Fitting a minibinder to a HEAT repeat protein from Maricaulis

The surface this binder covers is made of several helices and a few loop residues, with nonpolar side chains lying among polar and charged ones. It belongs to a HEAT repeat domain-containing protein from Maricaulis, shown here as what may be a single domain. All structures and binding outcomes below are computational predictions, not experimental measurements.

The target sequence is MTTKLEPLDIVSLAMECESLDDLTPVLEQAAASQDPWVINAGILAIGHAARRFKSFPLAMKQSLWSRVHDFPDHASNLRGTCLTAQDDIDHFKAKGI

The starting binder, 89 residues long, is FNIGPILKKFETEELKEIIDILKSSKTADEFVKKIVKKVKDDGLLDKLSKEQLHFLSNVLADITGDLSPKLRKNARYIRYDIADKIKEQ

Modelled complex:
């Protein structure tokens, strides 16, 4: 059985990984998900990357933010999560790479 | 805000306390004020498992759009403290 990508696994990796290279493949998998909670975790992970590395994978951010429109029933919490991640980016002056 | 799927995965005594605070709070600002107090007075973050810390962090992030600027700042610093606590474990 293929291991399902869980939201907490994504956030944990973002908080604990050694580099953006370790995180980027997981973010790509998250951006492709049909589970809005996986998308949510991916967005949070961008914020964690901004805090930890002063940088984030720009293509993954663009992919994740674009997915919010796919989940109108979760729009309020996904928008809140996007604001949280953007606050992190702004606060740490992180650069998209 | 929709925390139903997360609630199914994290039912412990400590989650019950956080969930009770959520249910008793009329606004996101009130929730964050109560969490700040618990962290300061009761050492809440020291009592939570790694999974419970992630849960609280997700809740704080999910309500950001509903927070006043001051409480948004407080919530952000709590999320940073959570990240530090997770790293220690």
């Amino acid at each position: 059985m293929t291991t399902k990508l869980e939201p907490l696994d994504i956030v944990s990796l973002a908080m604990e990984c050694e580099s953006l290279d370790d995180l980027t493949p997981v973010l790509e998998q998250a951006a492709a998900s049909q589970d809005p909670w996986v998308i949510n975790a991916g967005i949070l992970a961008i914020g964690h990357a901004a805090r930890r590395f002063k940088s984030f994978p720009l293509a993954m951010k663009q992919s994740l933010w674009s997915r919010v429109h796919d989940f109108p029933d979760h729009a309020s919490n996904l928008r809140g999560t996007c604001l949280t991640a953007q606050d992190d980016i702004d606060h740490f002056k992180a650069k998209g790479i | 805000f929709n925390i139903g799927p997360i609630l199914k995965k994290f039912e412990t005594e400590e989650l019950k306390e956080i969930i009770d605070i959520l249910k008793s709070s009329k606004t996101a600002d009130e929730f964050v004020k109560k969490i700040v107090k618990k962290v300061k007075d009761d050492g809440l973050l020291d009592k939570l498992s790694k999974e419970q810390l992630h849960f609280l962090s997700n809740v704080l992030a999910d309500i950001t759009g509903d927070l006043s600027p001051k409480l948004r700042k407080n919530a952000r610093y709590i999320r940073y403290d959570i990240a530090d606590k997770i790293k220690e474990q």

Each step changes the best design so far and is compared with it.

What happens with Ala61Ile+Thr64Ser, both in the binder's fourth helix? The pair scores below the starting design and is dropped. Originally, Ala61 rests against the target's Thr84, and both its backbone and Thr64 hydrogen-bond to that residue. The variant cannot be placed reliably on the target, so its contacts are unknown. Isoleucine may crowd the site, or serine may hold the bonding geometry less well, but the two effects cannot be separated.

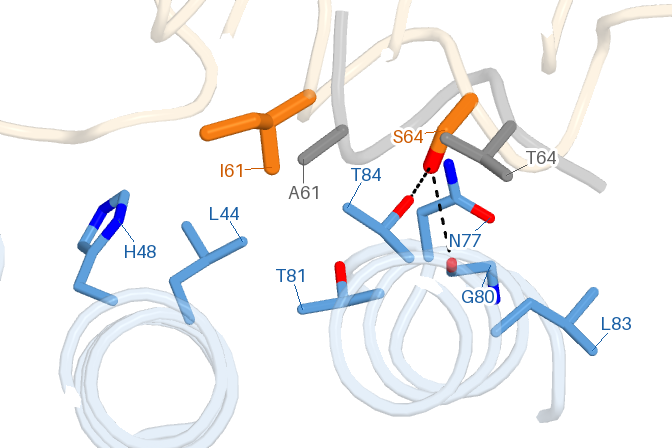
Ala61Ile+Thr64Ser near target Leu44, Thr81 and Thr84, with old side chains in gray, new ones in orange and target residues in blue. Only one of the repeated predictions is pictured each time, with dashes for its possible hydrogen bonds; the discussion ignores those that don't recur across predictions.

How does His54Tyr, in the same helix, fare? It is predicted to bind more tightly and is carried forward. Histidine lies against the target's Leu8 and Val11, and tyrosine extends that contact to Pro7. A larger ring plausibly covers more of this nonpolar patch. However, salt bridges also appear from binder Arg76 to target Asp87 and from binder Asp84 to target Arg51, so the gain may reflect a wider adjustment.

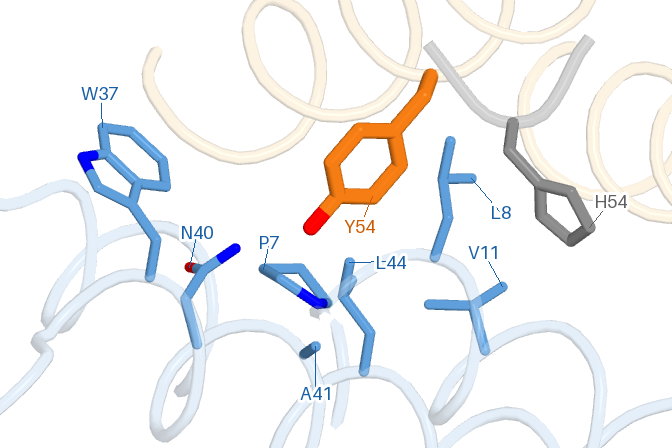
His54Tyr with target Pro7, Leu8, Val11 and Trp37.

What does Arg79Gln do in the binder's fifth helix? It scores far below the best design so far and is discarded. Arginine leans on the target's Thr84 and forms a salt bridge with Asp88, whereas the shorter, neutral glutamine only grazes Leu44. Binder Ala61 also loses its close fit against Thr84. In this design, the loss of arginine seems to unsettle the surrounding interface as well as remove a charge pair.

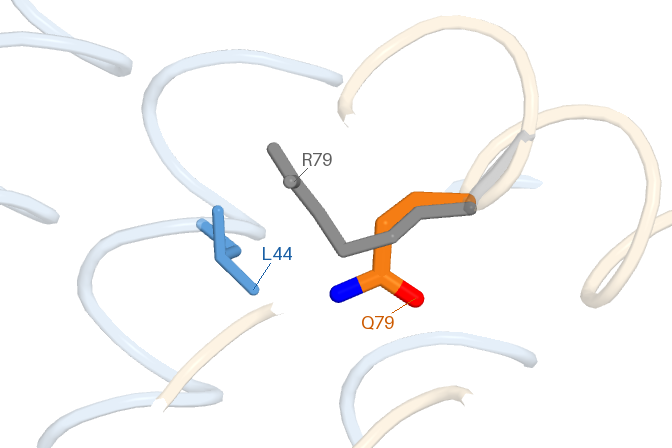
Arg79Gln with target Leu44, the old binder superimposed on the new pose.

And Tyr80Phe, one position along? The calculation strongly disfavors it, so tyrosine stays. Both rings lie against the target's Arg51 and Phe92, but only tyrosine touches Asp88 and hydrogen-bonds to it. Since the two residues differ by just a hydroxyl, that bond is the likeliest explanation. A carboxylate at an interface gives up some of its surrounding water and generally benefits from a donor in its place.

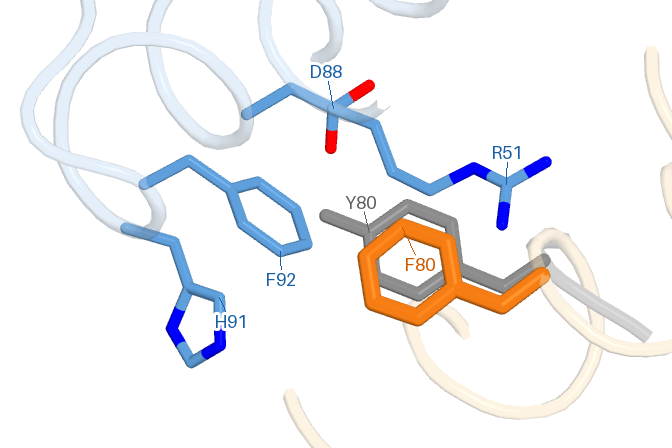
Tyr80Phe with target Arg51, Asp88, His91 and Phe92.

What follows from Asp29Asn+Asp62Asn, in the third and fourth helices? The pair is predicted to be advantageous, and both changes are kept. Binder position 29 has no consistent target contact in either form. At 62, aspartate simply rests against the target's Asn77, while asparagine adds hydrogen bonds to Asn40, Thr81 and the Asn77 backbone. An amide can both donate and accept, which suits these neutral polar partners. That suggests a role for position 62, although neither change is tested alone.

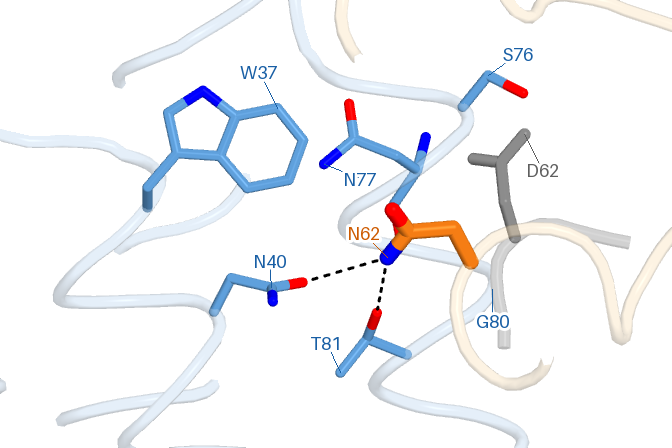
Asp62Asn with target Asn40, Asn77 and Thr81.

What is the effect of Ile86Arg, near the binder's C-terminus? It scores about level with the best design so far and is not adopted. Arginine preserves isoleucine's contact with the target's Met15 and adds a hydrogen bond to Ser12. Elsewhere, contacts come and go, with binder Asn62 losing its bond to the target's Asn77 backbone. A new hydrogen bond need not bring a net gain.

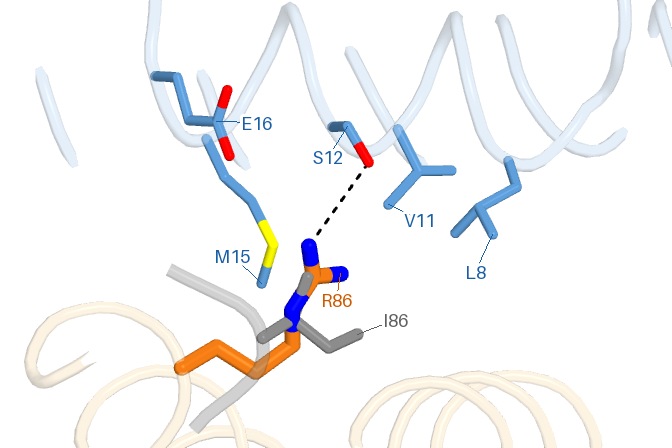
Ile86Arg with target Ser12, Met15 and Glu16.

How does Ala61Gln+Asn62Glu compare? It is far inferior by the score and is rejected. The old residues hydrogen-bond to the target's Thr84, Asn40, Thr81 and Asn77, and the variant yields no dependable binding arrangement. Both replacements are longer, and glutamate puts a negative charge where the amide could donate hydrogen bonds. Crowding or mismatched bonding could be responsible, and neither change can be singled out.

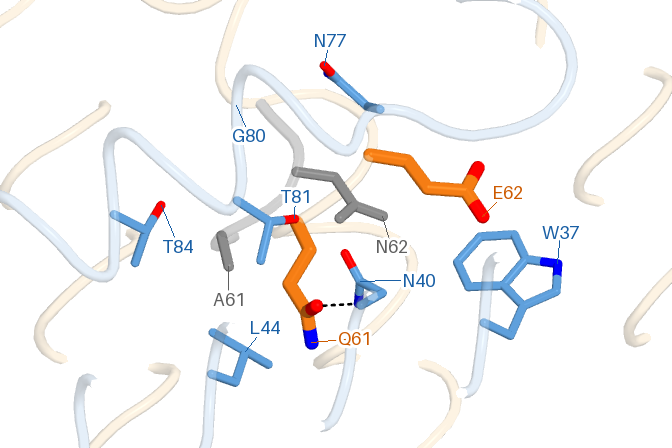
Ala61Gln+Asn62Glu with target Asn40, Asn77, Thr81 and Thr84.

What comes of Asn58Leu, in the fourth helix? The calculation favors it, and it joins the design. Asparagine hydrogen-bonds to the target's Asn40, while leucine gives up that bond and settles against Asn40 and Leu44. Burying nonpolar surface beside Leu44 is probably worth more here than a polar bond that must compete with water.

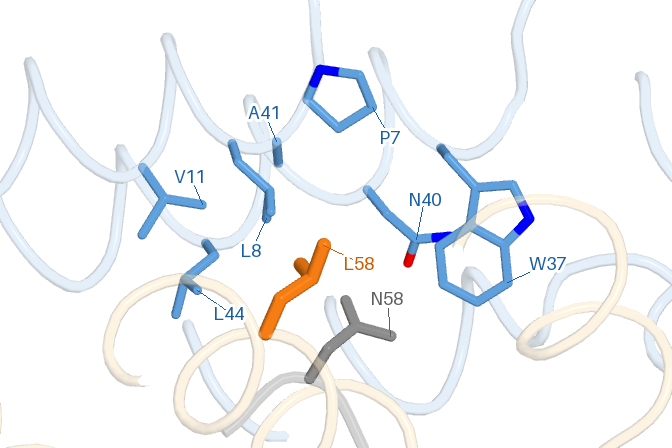
Asn58Leu with target Trp37, Asn40, Ala41 and Leu44.

What about Phe10Met, in the binder's first helix? It is predicted to bind much more weakly, so phenylalanine remains. The ring touches the target's Pro7, Leu8 and Trp37, but methionine reaches only Pro7 and Leu8. Binder Leu58 picks up a contact with Trp37, evidently without making up the loss. A flat, rigid ring seems to suit this patch better than a flexible chain, even a nonpolar one.

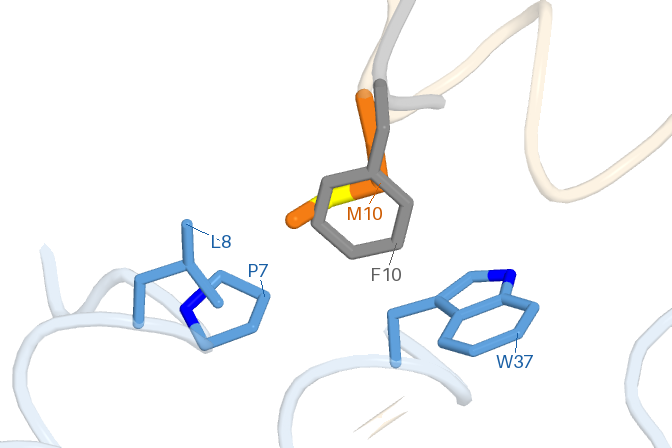
Phe10Met with target Pro7, Leu8 and Trp37.

Where does Ser57Asp, in the fourth helix, leave the design? It scores above the best design so far and is retained. Serine scarcely reaches the target's Met15, Leu44 and His48. Aspartate makes contact with Met15 and hydrogen-bonds to His48, whose ring can donate to a carboxylate. Nearby, binder Leu58 meets target Trp37, and binder Ala61 gains contact and a backbone-to-backbone hydrogen bond with target Thr81. The new bond to His48 may help seat this whole stretch of helix.

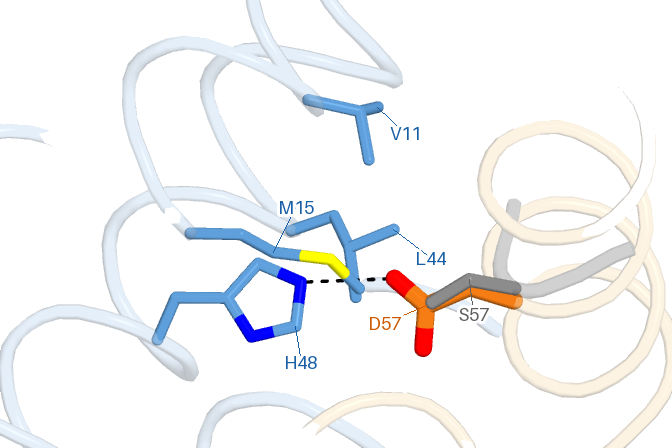
Ser57Asp with target Met15, Leu44 and His48.

What happens with Ala61Val+Arg79Glu? The pair is predicted to be tolerated, scoring about the same, and is not taken up. Valine keeps alanine's contacts with the target's Leu44, Thr81 and Thr84, though the backbone bond to Thr84 goes. Glutamate loses the salt bridge to Asp88 and only brushes Thr84. After the result with glutamine, such a mild response to charge reversal is surprising, and the contacts do not clearly explain it. Valine, or the changes adopted since, may compensate. Either way, binder Arg79 is not indispensable in every setting.

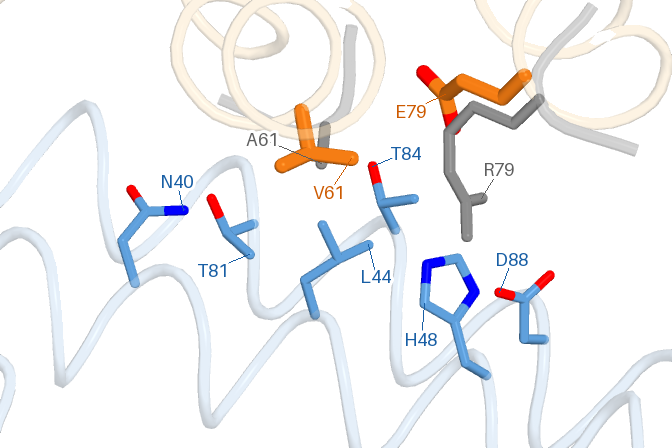
Ala61Val+Arg79Glu with target Leu44, Thr81, Thr84 and Asp88.

How does Pro5Glu, early in the first helix, turn out? The score is essentially unchanged, and proline stays. Proline sits loosely near the target's Trp37, Asp73, His74 and Asn77, while glutamate touches Ala75. Binder Asn62 gains hydrogen bonds around target Asn77 as binder Leu58 and Ala61 lose contacts, so the shifts may roughly cancel.

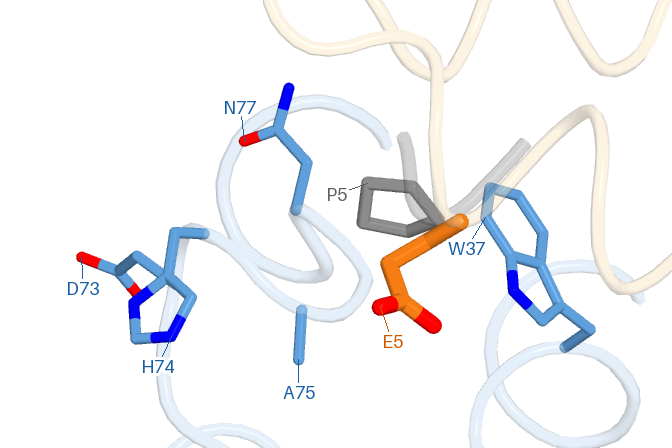
Pro5Glu with target Trp37, Asp73, His74, Ala75 and Asn77.

What does Ile86Val do? The calculation has no clear preference, so isoleucine is retained. Valine is one carbon smaller but touches the same target residues, Met15 and Glu16. Together with the arginine result, this suggests that position 86 can meet Met15 with quite different side chains.

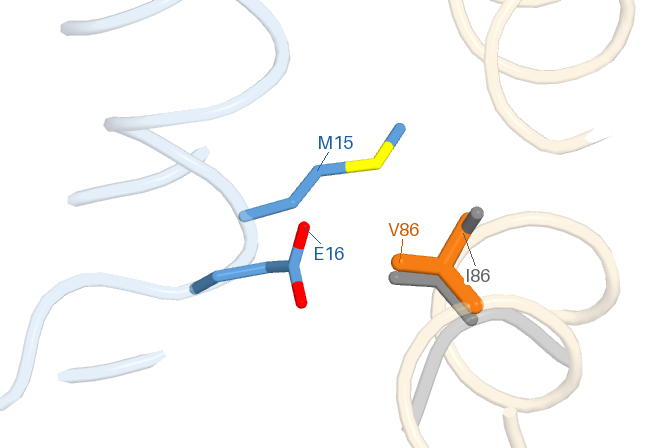
Ile86Val with target Met15 and Glu16.

What if Tyr54His restores the original residue? It scores about the same, and tyrosine is kept. By now, tyrosine lies against the target's Val11, Ser12 and Met15 and hydrogen-bonds to Ser12 and Glu16. Histidine keeps the close contacts without the bonds. Tyrosine's earlier advantage therefore seems to depend on its surroundings, since the ring has different neighbors and the binder has gained other contacts.

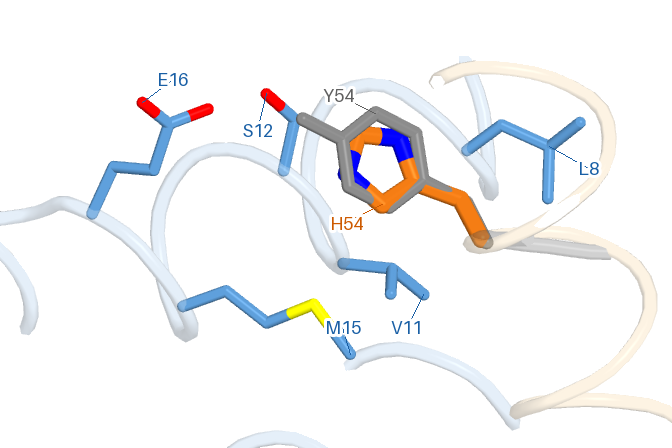
Tyr54His with target Val11, Ser12, Met15 and Glu16.

And Tyr54Ser at the same position? This too is predicted to be tolerated, with no gain to carry forward. Serine touches the target's Leu8 and Val11, giving up tyrosine's contacts with Ser12, Met15 and Glu16. Binder Lys50 now meets Ser12, and other contacts rearrange. At this stage the interface apparently does not need a ring at 54.

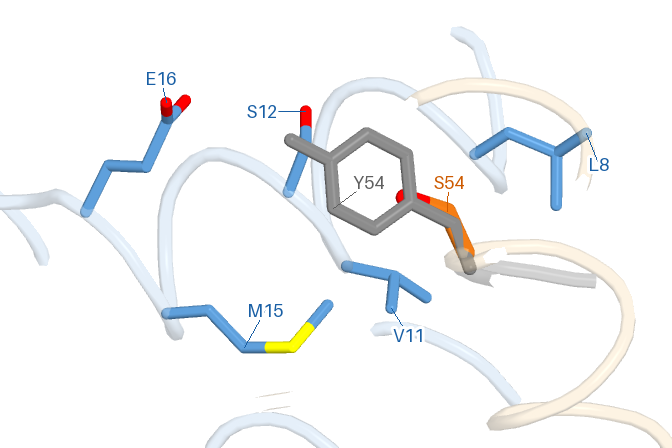
Tyr54Ser with target Leu8, Val11, Ser12, Met15 and Glu16.

How does Lys9Arg, in the first helix, compare? It is neither superior nor inferior by the score, and lysine remains. Both residues lie along the target's Pro7 and Trp37 and form a salt bridge with Asp35. Arginine adds another with Glu6, which may contribute little because charges on exposed loops are screened by water.

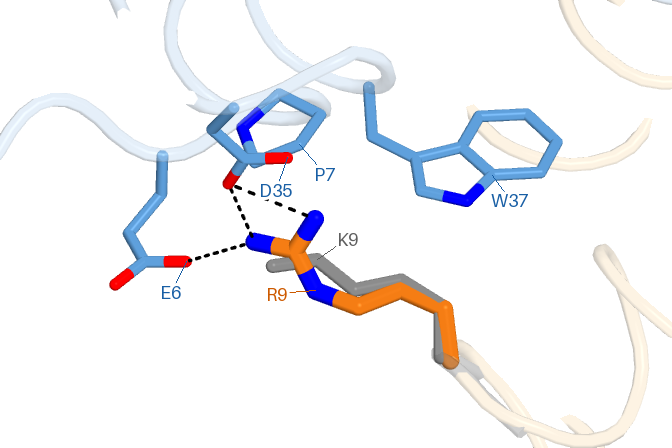
Lys9Arg with target Glu6, Pro7, Asp35 and Trp37.

What is the result of Glu51Arg, in the binder's fourth helix? Predicted binding is about the same, and the change is left out. Either side chain rests against the target's Leu8 without forming a salt bridge. The contact probably uses the hydrocarbon stem that both possess, leaving the sign of the charge unimportant.

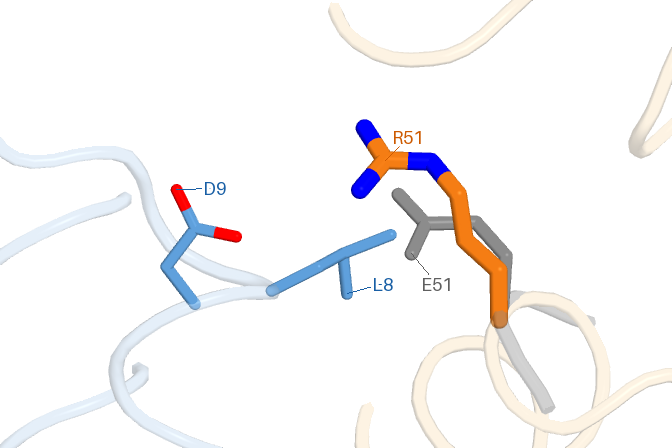
Binder Glu51Arg with target Leu8 and Asp9.

What does Arg72Trp do in the fifth helix? It scores on a par with the best design so far, so arginine stays. Tryptophan replaces the salt bridge to the target's Asp87 with simple contact. Binder Arg76 then pairs with Asp87, giving up its hydrogen bond to target His91. This handover between neighboring arginines may explain why the change costs so little.

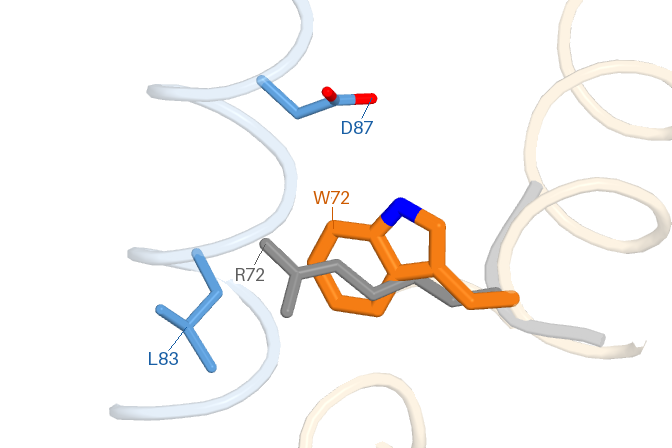
Arg72Trp with target Leu83 and Asp87.

The best design overall carries Asp29Asn+His54Tyr+Ser57Asp+Asn58Leu+Asp62Asn. It scores far above the starting binder, and its interface is predicted with confidence.

Its sequence is FNIGPILKKFETEELKEIIDILKSSKTANEFVKKIVKKVKDDGLLDKLSKEQLYFLDLVLANITGDLSPKLRKNARYIRYDIADKIKEQ

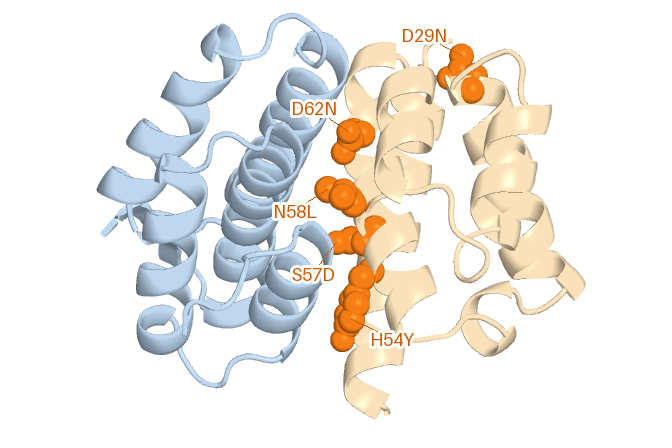
The final complex, with the target in pale blue, the binder in pale orange and side chains that differ from the start as orange spheres.

Against this target, the predictions favor nonpolar cover combined with well-placed hydrogen bonds. They favor an aromatic ring at binder position 10, against the target's Pro7, Leu8 and Trp37, and leucine at 58, beside Trp37, Asn40 and Leu44. Among polar groups, they favor aspartate at 57 for the target's His48 and tyrosine at 80, with its hydroxyl directed to Asp88. Asparagine at 62 appears to suit the target's Asn40 and Thr81, though its support comes from paired changes.

The target's Thr84 is well served in the models by a compact residue at binder position 61 and threonine at 64. Arginine at 79 is the safer choice opposite Asp88, but its importance varies with the design. So does the benefit of tyrosine at 54. Binder positions 5, 9, 51, 72 and 86 accept the alternatives tried, and extra polar bonds at 9 and 86 bring no clear gain.

The predictions argue against trading the ring at 10 for methionine, removing the hydroxyl at 80 or placing glutamine at 79. They also caution against isoleucine or glutamine at 61, each of which is disfavored in combination with a nearby change.